# Reshaping a minibinder against ribosomal RNA large subunit methyltransferase H

The target is ribosomal RNA large subunit methyltransferase H from Bacteroidota: MAIKFIVVGNTKEKFYRQSEDEYLKRLNKYCKLQYVVIPSSKKSILREECLRMEEEQLQKHIGQMDYVILMDEKGEEYSSRKFAKKLNENLVHRANLTFIIGGAFGFSDVIRARANDLWSLSRLTFPHHLVRTIFLEQLYRAFTILNGEKYHND

The starting design is a helical minibinder of 92 residues: GLSEEERRERYERLLRRFREAAADFEAAAEAAAEDGGEENDRAFHRAFIVYILEFLEAQRAAENEEQEREVEREMREVFRGYPEFYEELFGR

Predicted complex (target, then binder):
């Protein structure tokens, strides 16, 4: 099973970097996860130029055959059990599954048009460095559910 | 779908998990404060992330304003003792 997870910006805080590394290690026993970090735009850059620069970088990492899911607050929000079910359906039907968490301004129209689906972790707004580790925990839970492990049910 | 009784039981189960995650987070925070080695810092960070996810699960299971306020109040109380995380989640 192959999953690509693309995020914008390097994690500066050691606290969050250690968490990312721990999740990547835990997930390695369930899937081949490719973690891709896109350079963030410099501060003081306008919204539209920021989106255009991120769009260019994202397009380099999105394969033509990728099934692309954007993590976006306007997407469908799932419980852990339903997230696991949706994940499994996509893993069965898609050769290349790609999740993307955008930068501070979200996604350009080009990236939105390329996307196959929109999912949401929450209607709450989280700092983007925090949201990636919340996603990784949600993904880990999904695999434990799919494998019938003792992680908590919904 | 689920009956009203089944939905109430799910909320109560998720609320218990949420409260358990709060206790785990507080214990991990105390351990990291006492001995700030890499292992304790990692455990504390994961307990924080797990607690956030349990909050989201309980929030999604809440069916009325009373239940929503219950979950939010409890989370705010836990994070009052951890102002850097409170600011990260809620801002000023």
């Amino acid at each position: 099973m192959a999953i690509k997870f693309i995020v914008v910006g390097n994690t500066k805080e050691k606290f969050y970097r250690q968490s990312e590394d721990e999740y990547l290690k835990r997930l390695n026993k369930y899937c081949k996860l490719q973690y891709v970090v896109i350079p963030s735009s410099k501060k003081s850059i306008l919204r539209e130029e920021c989106l255009r620069m991120e769009e260019e970088q994202l397009q380099k990492h999105i394969g033509q055959m990728d099934y692309v899911i954007l993590m976006d607050e306007k997407g469908e929000e799932y419980s852990s059990r339903k997230f696991a079910k949706k994940l499994n359906e996509n893993l069965v039907h898609r050769a290349n599954l790609t999740f993307i968490i955008g930068g501070a301004f979200g996604f350009s129209d080009v990236i939105r048009a390329r996307a196959n689906d929109l999912w949401s972790l929450s209607r709450l707004t989280f700092p983007h460095h925090l949201v990636r580790t919340i996603f990784l925990e949600q993904l880990y839970r999904a695999f434990t559910i799919l494998n019938g492990e003792k992680y908590h049910n919904d | 779908g689920l009956s009203e009784e089944e939905r109430r039981e799910r909320y109560e189960r998720l609320l218990r998990r949420f409260r358990e995650a709060a206790a785990d987070f507080e214990a991990a925070a105390e351990a990291a404060a006492e001995d700030g080695g890499e292992e304790n810092d990692r455990a504390f960070h994961r307990a924080f992330i797990v607690y956030i996810l349990e909050f989201l699960e309980a929030q999604r299971a809440a069916e009325n304003e009373e239940q929503e306020r219950e979950v939010e109040r409890e989370m705010r109380e836990v994070f009052r003792g951890y102002p850097e995380f409170y600011e990260e989640l809620f801002g000023r």

The binder lays its second helix across a hydrophobic stretch of the target that includes F15, F126, L130 and I134. Beside this lie the target's charged E137 and R141, with S80 toward one end of the site and S19 and R26 toward the other. The binder's fourth helix adds contacts along the edge.

Every structure and change in binding described here is computed, not measured. Each mutant is made from the best design so far, the incumbent, and compared with it.

1. I49->M/L53->K alters the middle of helix 2, where I49 rests on the target's T133, I134 and E137, and L53 on its E137, Q138 and R141. The pair is predicted to be strongly deleterious, and no reliable binding arrangement emerges. Burying a lysine near the target's R141 may be costly, though the methionine could also contribute.

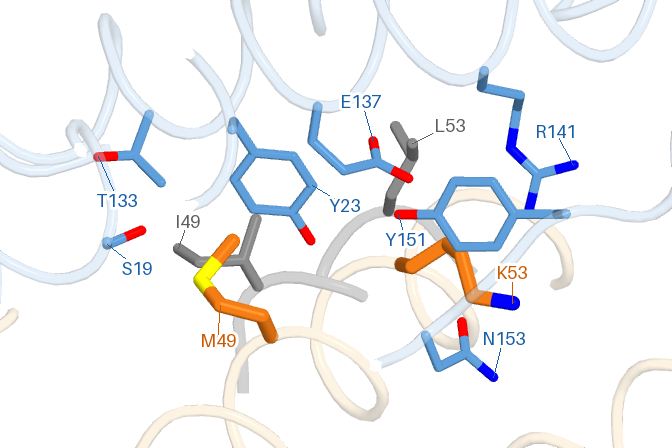
I49->M/L53->K near T133, E137 and R141, with old side chains gray, new ones orange and target residues blue. In every panel, a dashed line is a polar contact in that particular model; the text follows the consensus of the predictions, so the two can differ.

2. In L56->F/R60->L, the original leucine touches the target's S122 and F126, while the arginine forms a salt bridge with its E77 and a hydrogen bond to its L121 backbone. This mutant is predicted to be beneficial and becomes the incumbent. F56 keeps the leucine's partners and adds the target's L121 and I134, while L60 settles against its Y78 and S79. Broader packing plausibly outweighs the lost polar bonds, but neither replacement can be credited alone.

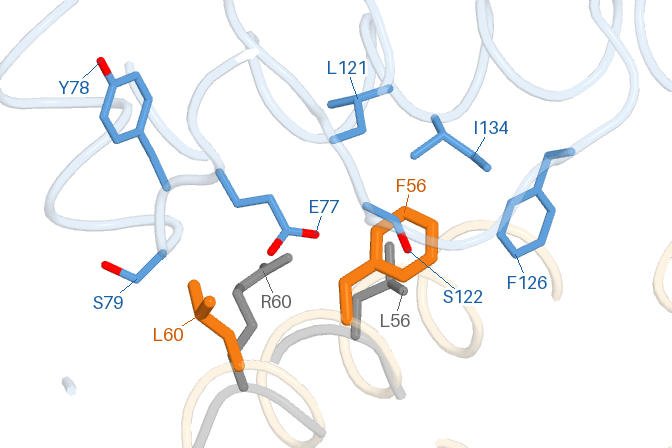
L56->F/R60->L with target residues E77, Y78, S79, L121, S122, F126 and I134.

3. F48->Y/E57->Y changes a phenylalanine lying against the target's F15, Y16 and L130, and a glutamate hydrogen-bonded to the side chain and backbone of its S80. The prediction is strongly deleterious, with no dependable complex. A bulky tyrosine at 57 probably cannot reproduce the carboxylate's bonds, although the added hydroxyl at 48 may matter too.

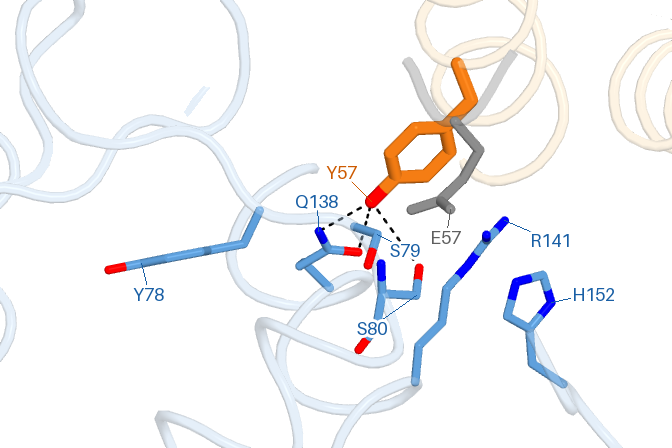
E57->Y beside the target's S79, S80, Q138 and R141.

4. A43->R/V50->I/E54->D involves an alanine with no steady target contact, a valine touching the target's E137, and a glutamate paired with its R141. Together they are predicted to be beneficial, and all are carried forward. I50 still touches E137, D54 keeps the salt bridge, and R43 finds no lasting partner, so the contacts do not explain the gain.

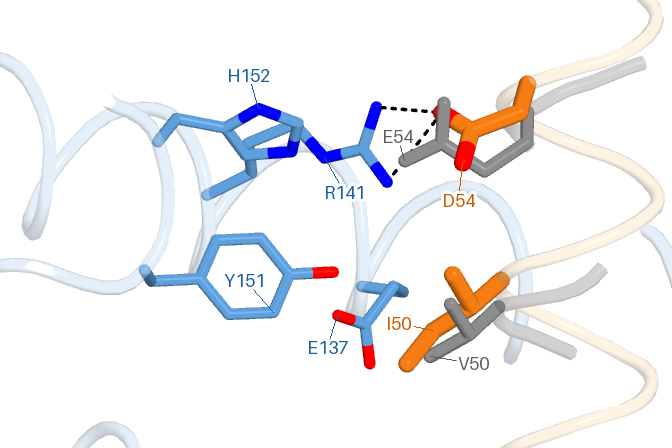
V50->I/E54->D with the target's E137, R141, Y151 and H152.

5. D41->R reverses a charge early in helix 2, where the aspartate leans on the target's F15. It is predicted to be deleterious, so the incumbent stands. R41 still touches F15, and new contacts appear elsewhere, including a hydrogen bond from the binder's E38 to the target's Q18. These give no clear reason for the decline.

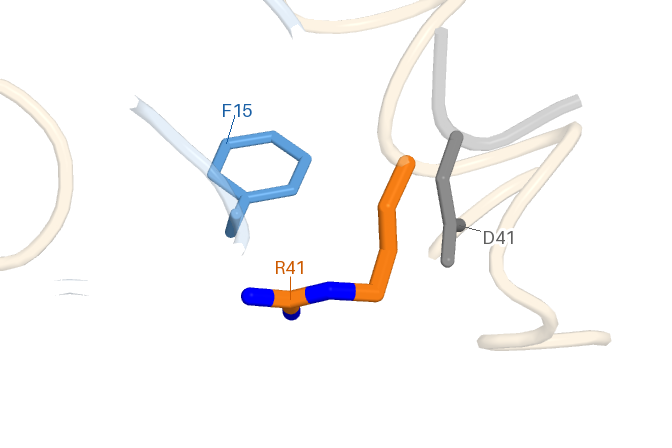
D41->R next to the target's F15.

6. R46->L removes an arginine that forms a salt bridge with the target's E137 but also lies against the like-charged R26. The replacement is predicted to be strongly deleterious, and the binder can no longer be placed with confidence. The bridge to E137 seems to be worth more than relief from any repulsion by R26.

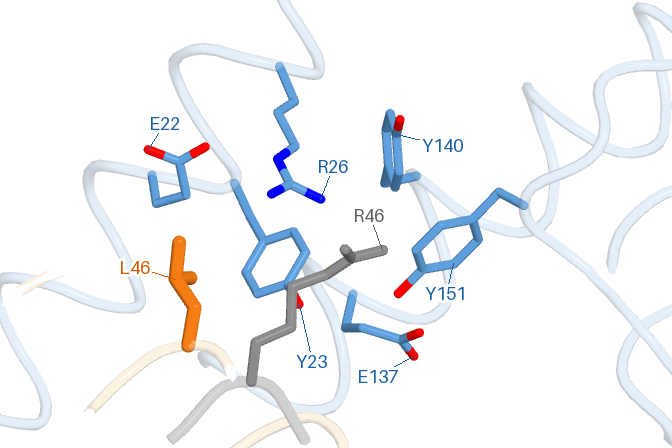
R46->L among the target's Y23, R26 and E137.

7. E38->D/L53->F/L89->Y spans two helices. E38 grazes the target's Q18, L53 sits against its E137, Q138 and R141, and L89, in helix 4, meets its F126. A large deleterious effect is predicted, and the binding geometry becomes uncertain. The bigger aromatic side chains may crowd spaces that suit leucine, but their effects cannot be separated.

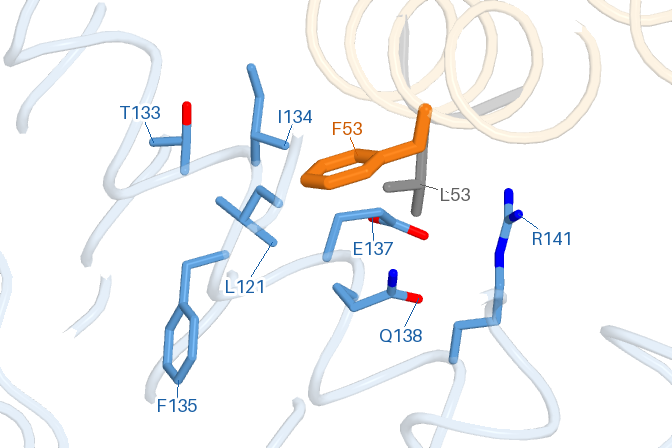
L53->F laid onto the earlier design's pose, near the target's I134, E137, Q138 and R141.

8. H45->Y/E57->D replaces a histidine that touches the target's F15 and Y16 and hydrogen-bonds to its S19, along with the glutamate bonded to its S80. Predicted to be beneficial, this mutant takes over as incumbent. Y45 gives up the S19 hydrogen bond but extends its packing to the target's L130 and T133. D57 preserves the S80 bonds and adds a salt bridge to the target's R141. The larger ring, the shorter acid or both could account for the gain.

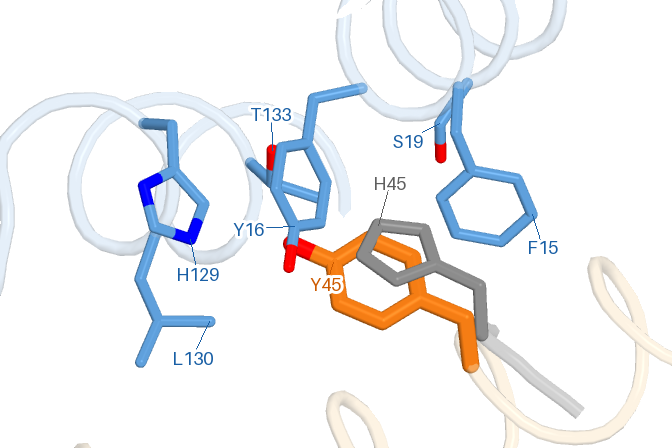
H45->Y with target residues F15, Y16, S19, L130 and T133.

9. I49->F/D54->I exchanges the isoleucine seated on the target's T133, I134 and E137, and the aspartate paired with its R141. The combination is predicted to be strongly deleterious. The binder adopts a different pose, with F49 on the patch that its own Y45 had covered and I54 lacking steady contact. An oversized ring, a lost salt bridge or both may drive the shift.

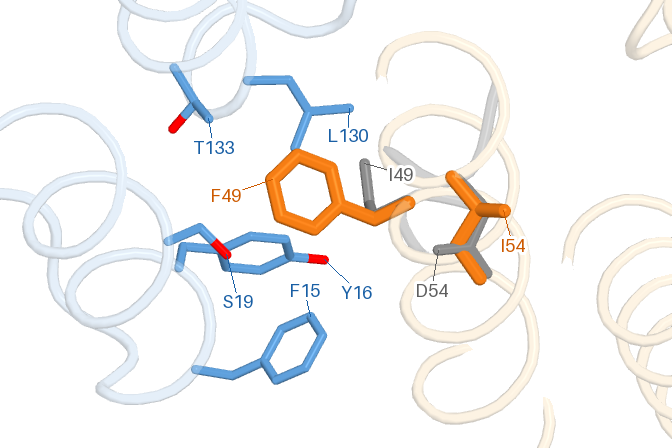
I49->F/D54->I with the old binder laid onto the new pose, near the target's F15, Y16, S19, L130 and T133.

10. L53->E puts an acid in place of a leucine that now nestles among the target's I134, E137, Q138 and R141. Its predicted effect is strongly deleterious. The pose changes, and E53 instead bonds to the target's Y23 and R26. The original seat, beside the acidic E137, probably favors a nonpolar occupant, and the new polar bonds do not appear to compensate.

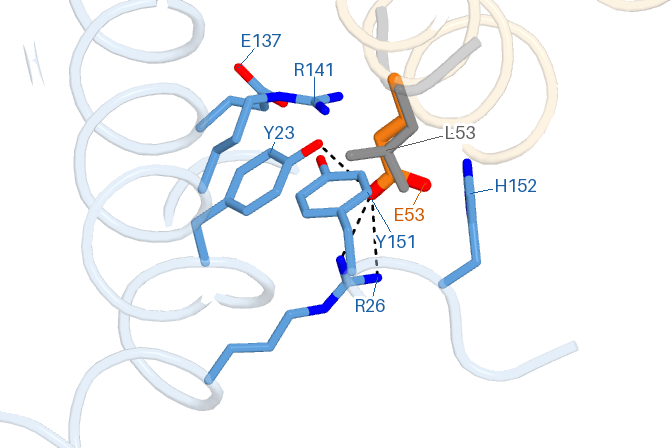
L53->E with the old binder laid onto the new pose, near the target's Y23, R26, R141 and Y151.

11. D57->S swaps out the aspartate that engages both S80 and R141 on the target. This is predicted to be strongly deleterious, leaving no trustworthy pose. Serine can form hydrogen bonds, but it likely lacks the reach and charge to hold both partners.

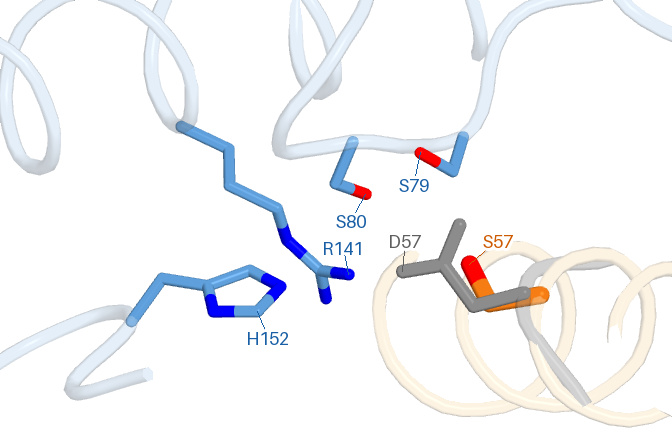
D57->S laid onto the earlier design's pose, beside the target's S79, S80 and R141.

12. L53->S shrinks the side chain lodged against the target's I134, E137, Q138 and R141. The mutant is predicted to be strongly deleterious. S53 hydrogen-bonds to E137 and Q138, but the leucine's packing is gone, and farther along the helix the binder's R42 loses its hold on the target's F15 and E22. Hydrogen bonds seem a poor substitute for filling this space.

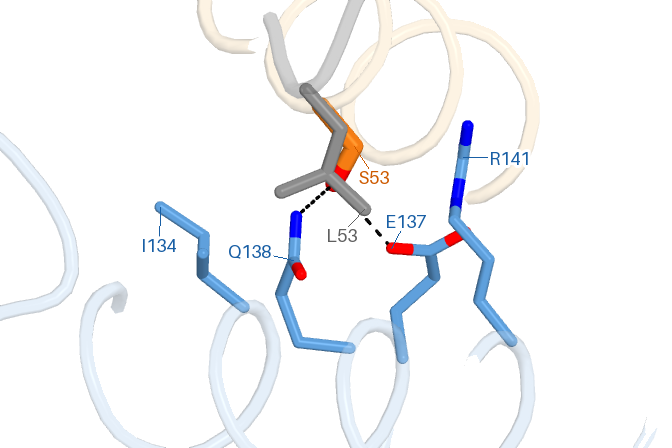
L53->S with the target's I134, E137, Q138 and R141.

13. D41->V/L89->R/R92->M alters the rim, where D41 touches the target's F15, L89 rests on its F126, and the terminal R92 just brushes its T125. The set is predicted to be strongly deleterious, and no convincing complex forms. Putting a charge against F126 is a plausible cause, though no replacement here is tested alone.

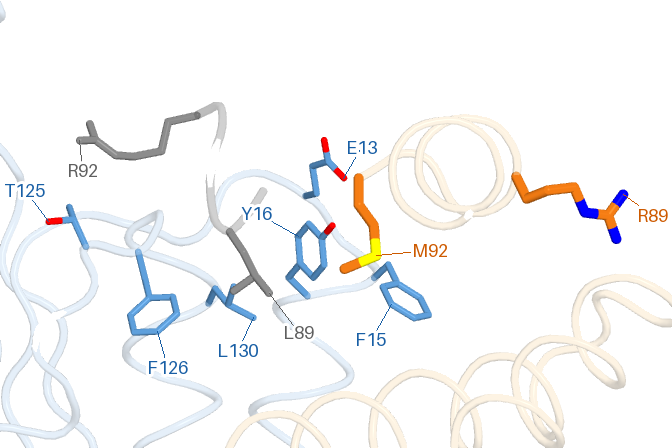
L89->R/R92->M laid onto the earlier design's pose, near the target's F15, T125 and F126.

14. R46->L/D57->N neutralizes the arginine paired with the target's E137 and the aspartate bonded to its S80 and R141. The predicted result is strongly deleterious, with the binder's placement unresolved. R46->L had a similarly large effect by itself in mutant 6, so this says little about asparagine at 57.

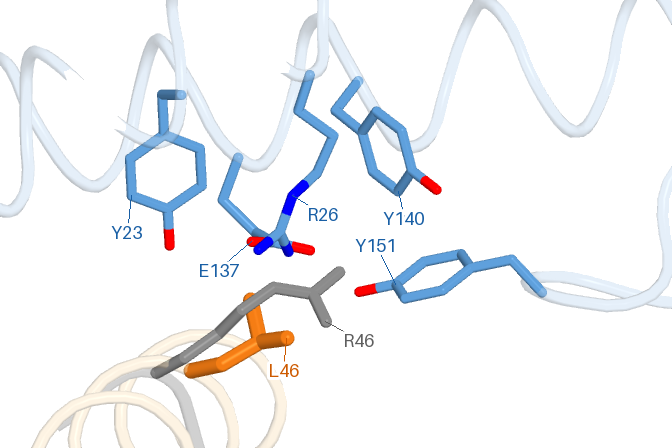
R46->L laid onto the earlier design's pose, among the target's Y23, R26 and E137.

15. F48->R replaces a helix 2 phenylalanine whose only steady target partner is now L130. It is predicted to be beneficial and is kept. R48 hardly reaches L130, but the binder's I49 now packs there, and its Y45 gains a hydrogen bond to the target's T133. Removing the ring may let these neighbors settle more closely.

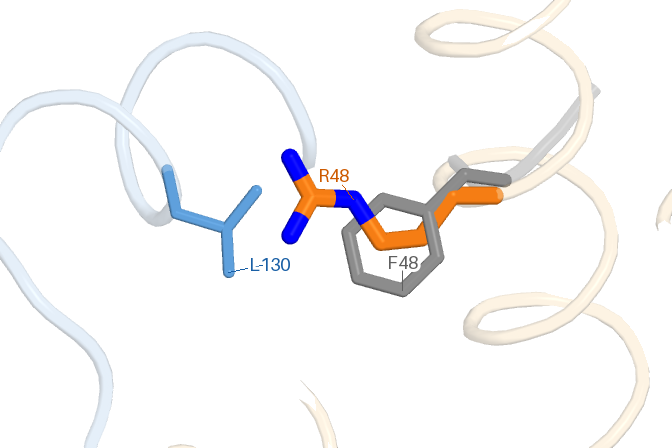
F48->R beside the target's L130.

The best design overall is mutant 15, which carries A43->R/H45->Y/F48->R/V50->I/E54->D/L56->F/E57->D/R60->L and is predicted to bind far better than the start: GLSEEERRERYERLLRRFREAAADFEAAAEAAAEDGGEENDRRFYRARIIYILDFFDAQLAAENEEQEREVEREMREVFRGYPEFYEELFGR

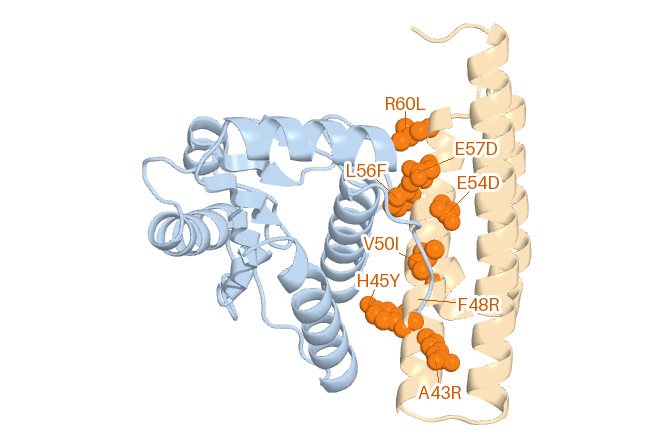
The final complex, with the target pale blue, the binder pale orange and side chains that differ from the start as orange spheres.

Against this target, the predictions favor a helix with an aliphatic center and aromatic flanks. The binder's I49 and L53 cover the surface around the target's I134 and E137, and the evidence for leucine at 53 is especially clear. On either side, Y45 spans the target's F15 to T133 patch, and F56 meets its L121, S122 and F126, although each ring arrived with another replacement. The binder's I50, L60 and L89 add nonpolar contacts around them.

The predictions also favor charged anchors: arginine at 46 for the target's E137, and a carboxylate at 57 for its S80 and R141. An acid at 54 pairs with R141 too, though it is never tested alone. At 48, arginine is preferred to phenylalanine despite making little contact. The clearest things to avoid are an acidic or small polar residue at 53, leucine at 46, serine at 57 and, less severely, arginine at 41. Replacing I49 or L89 also looks risky, but that rests only on combined mutants.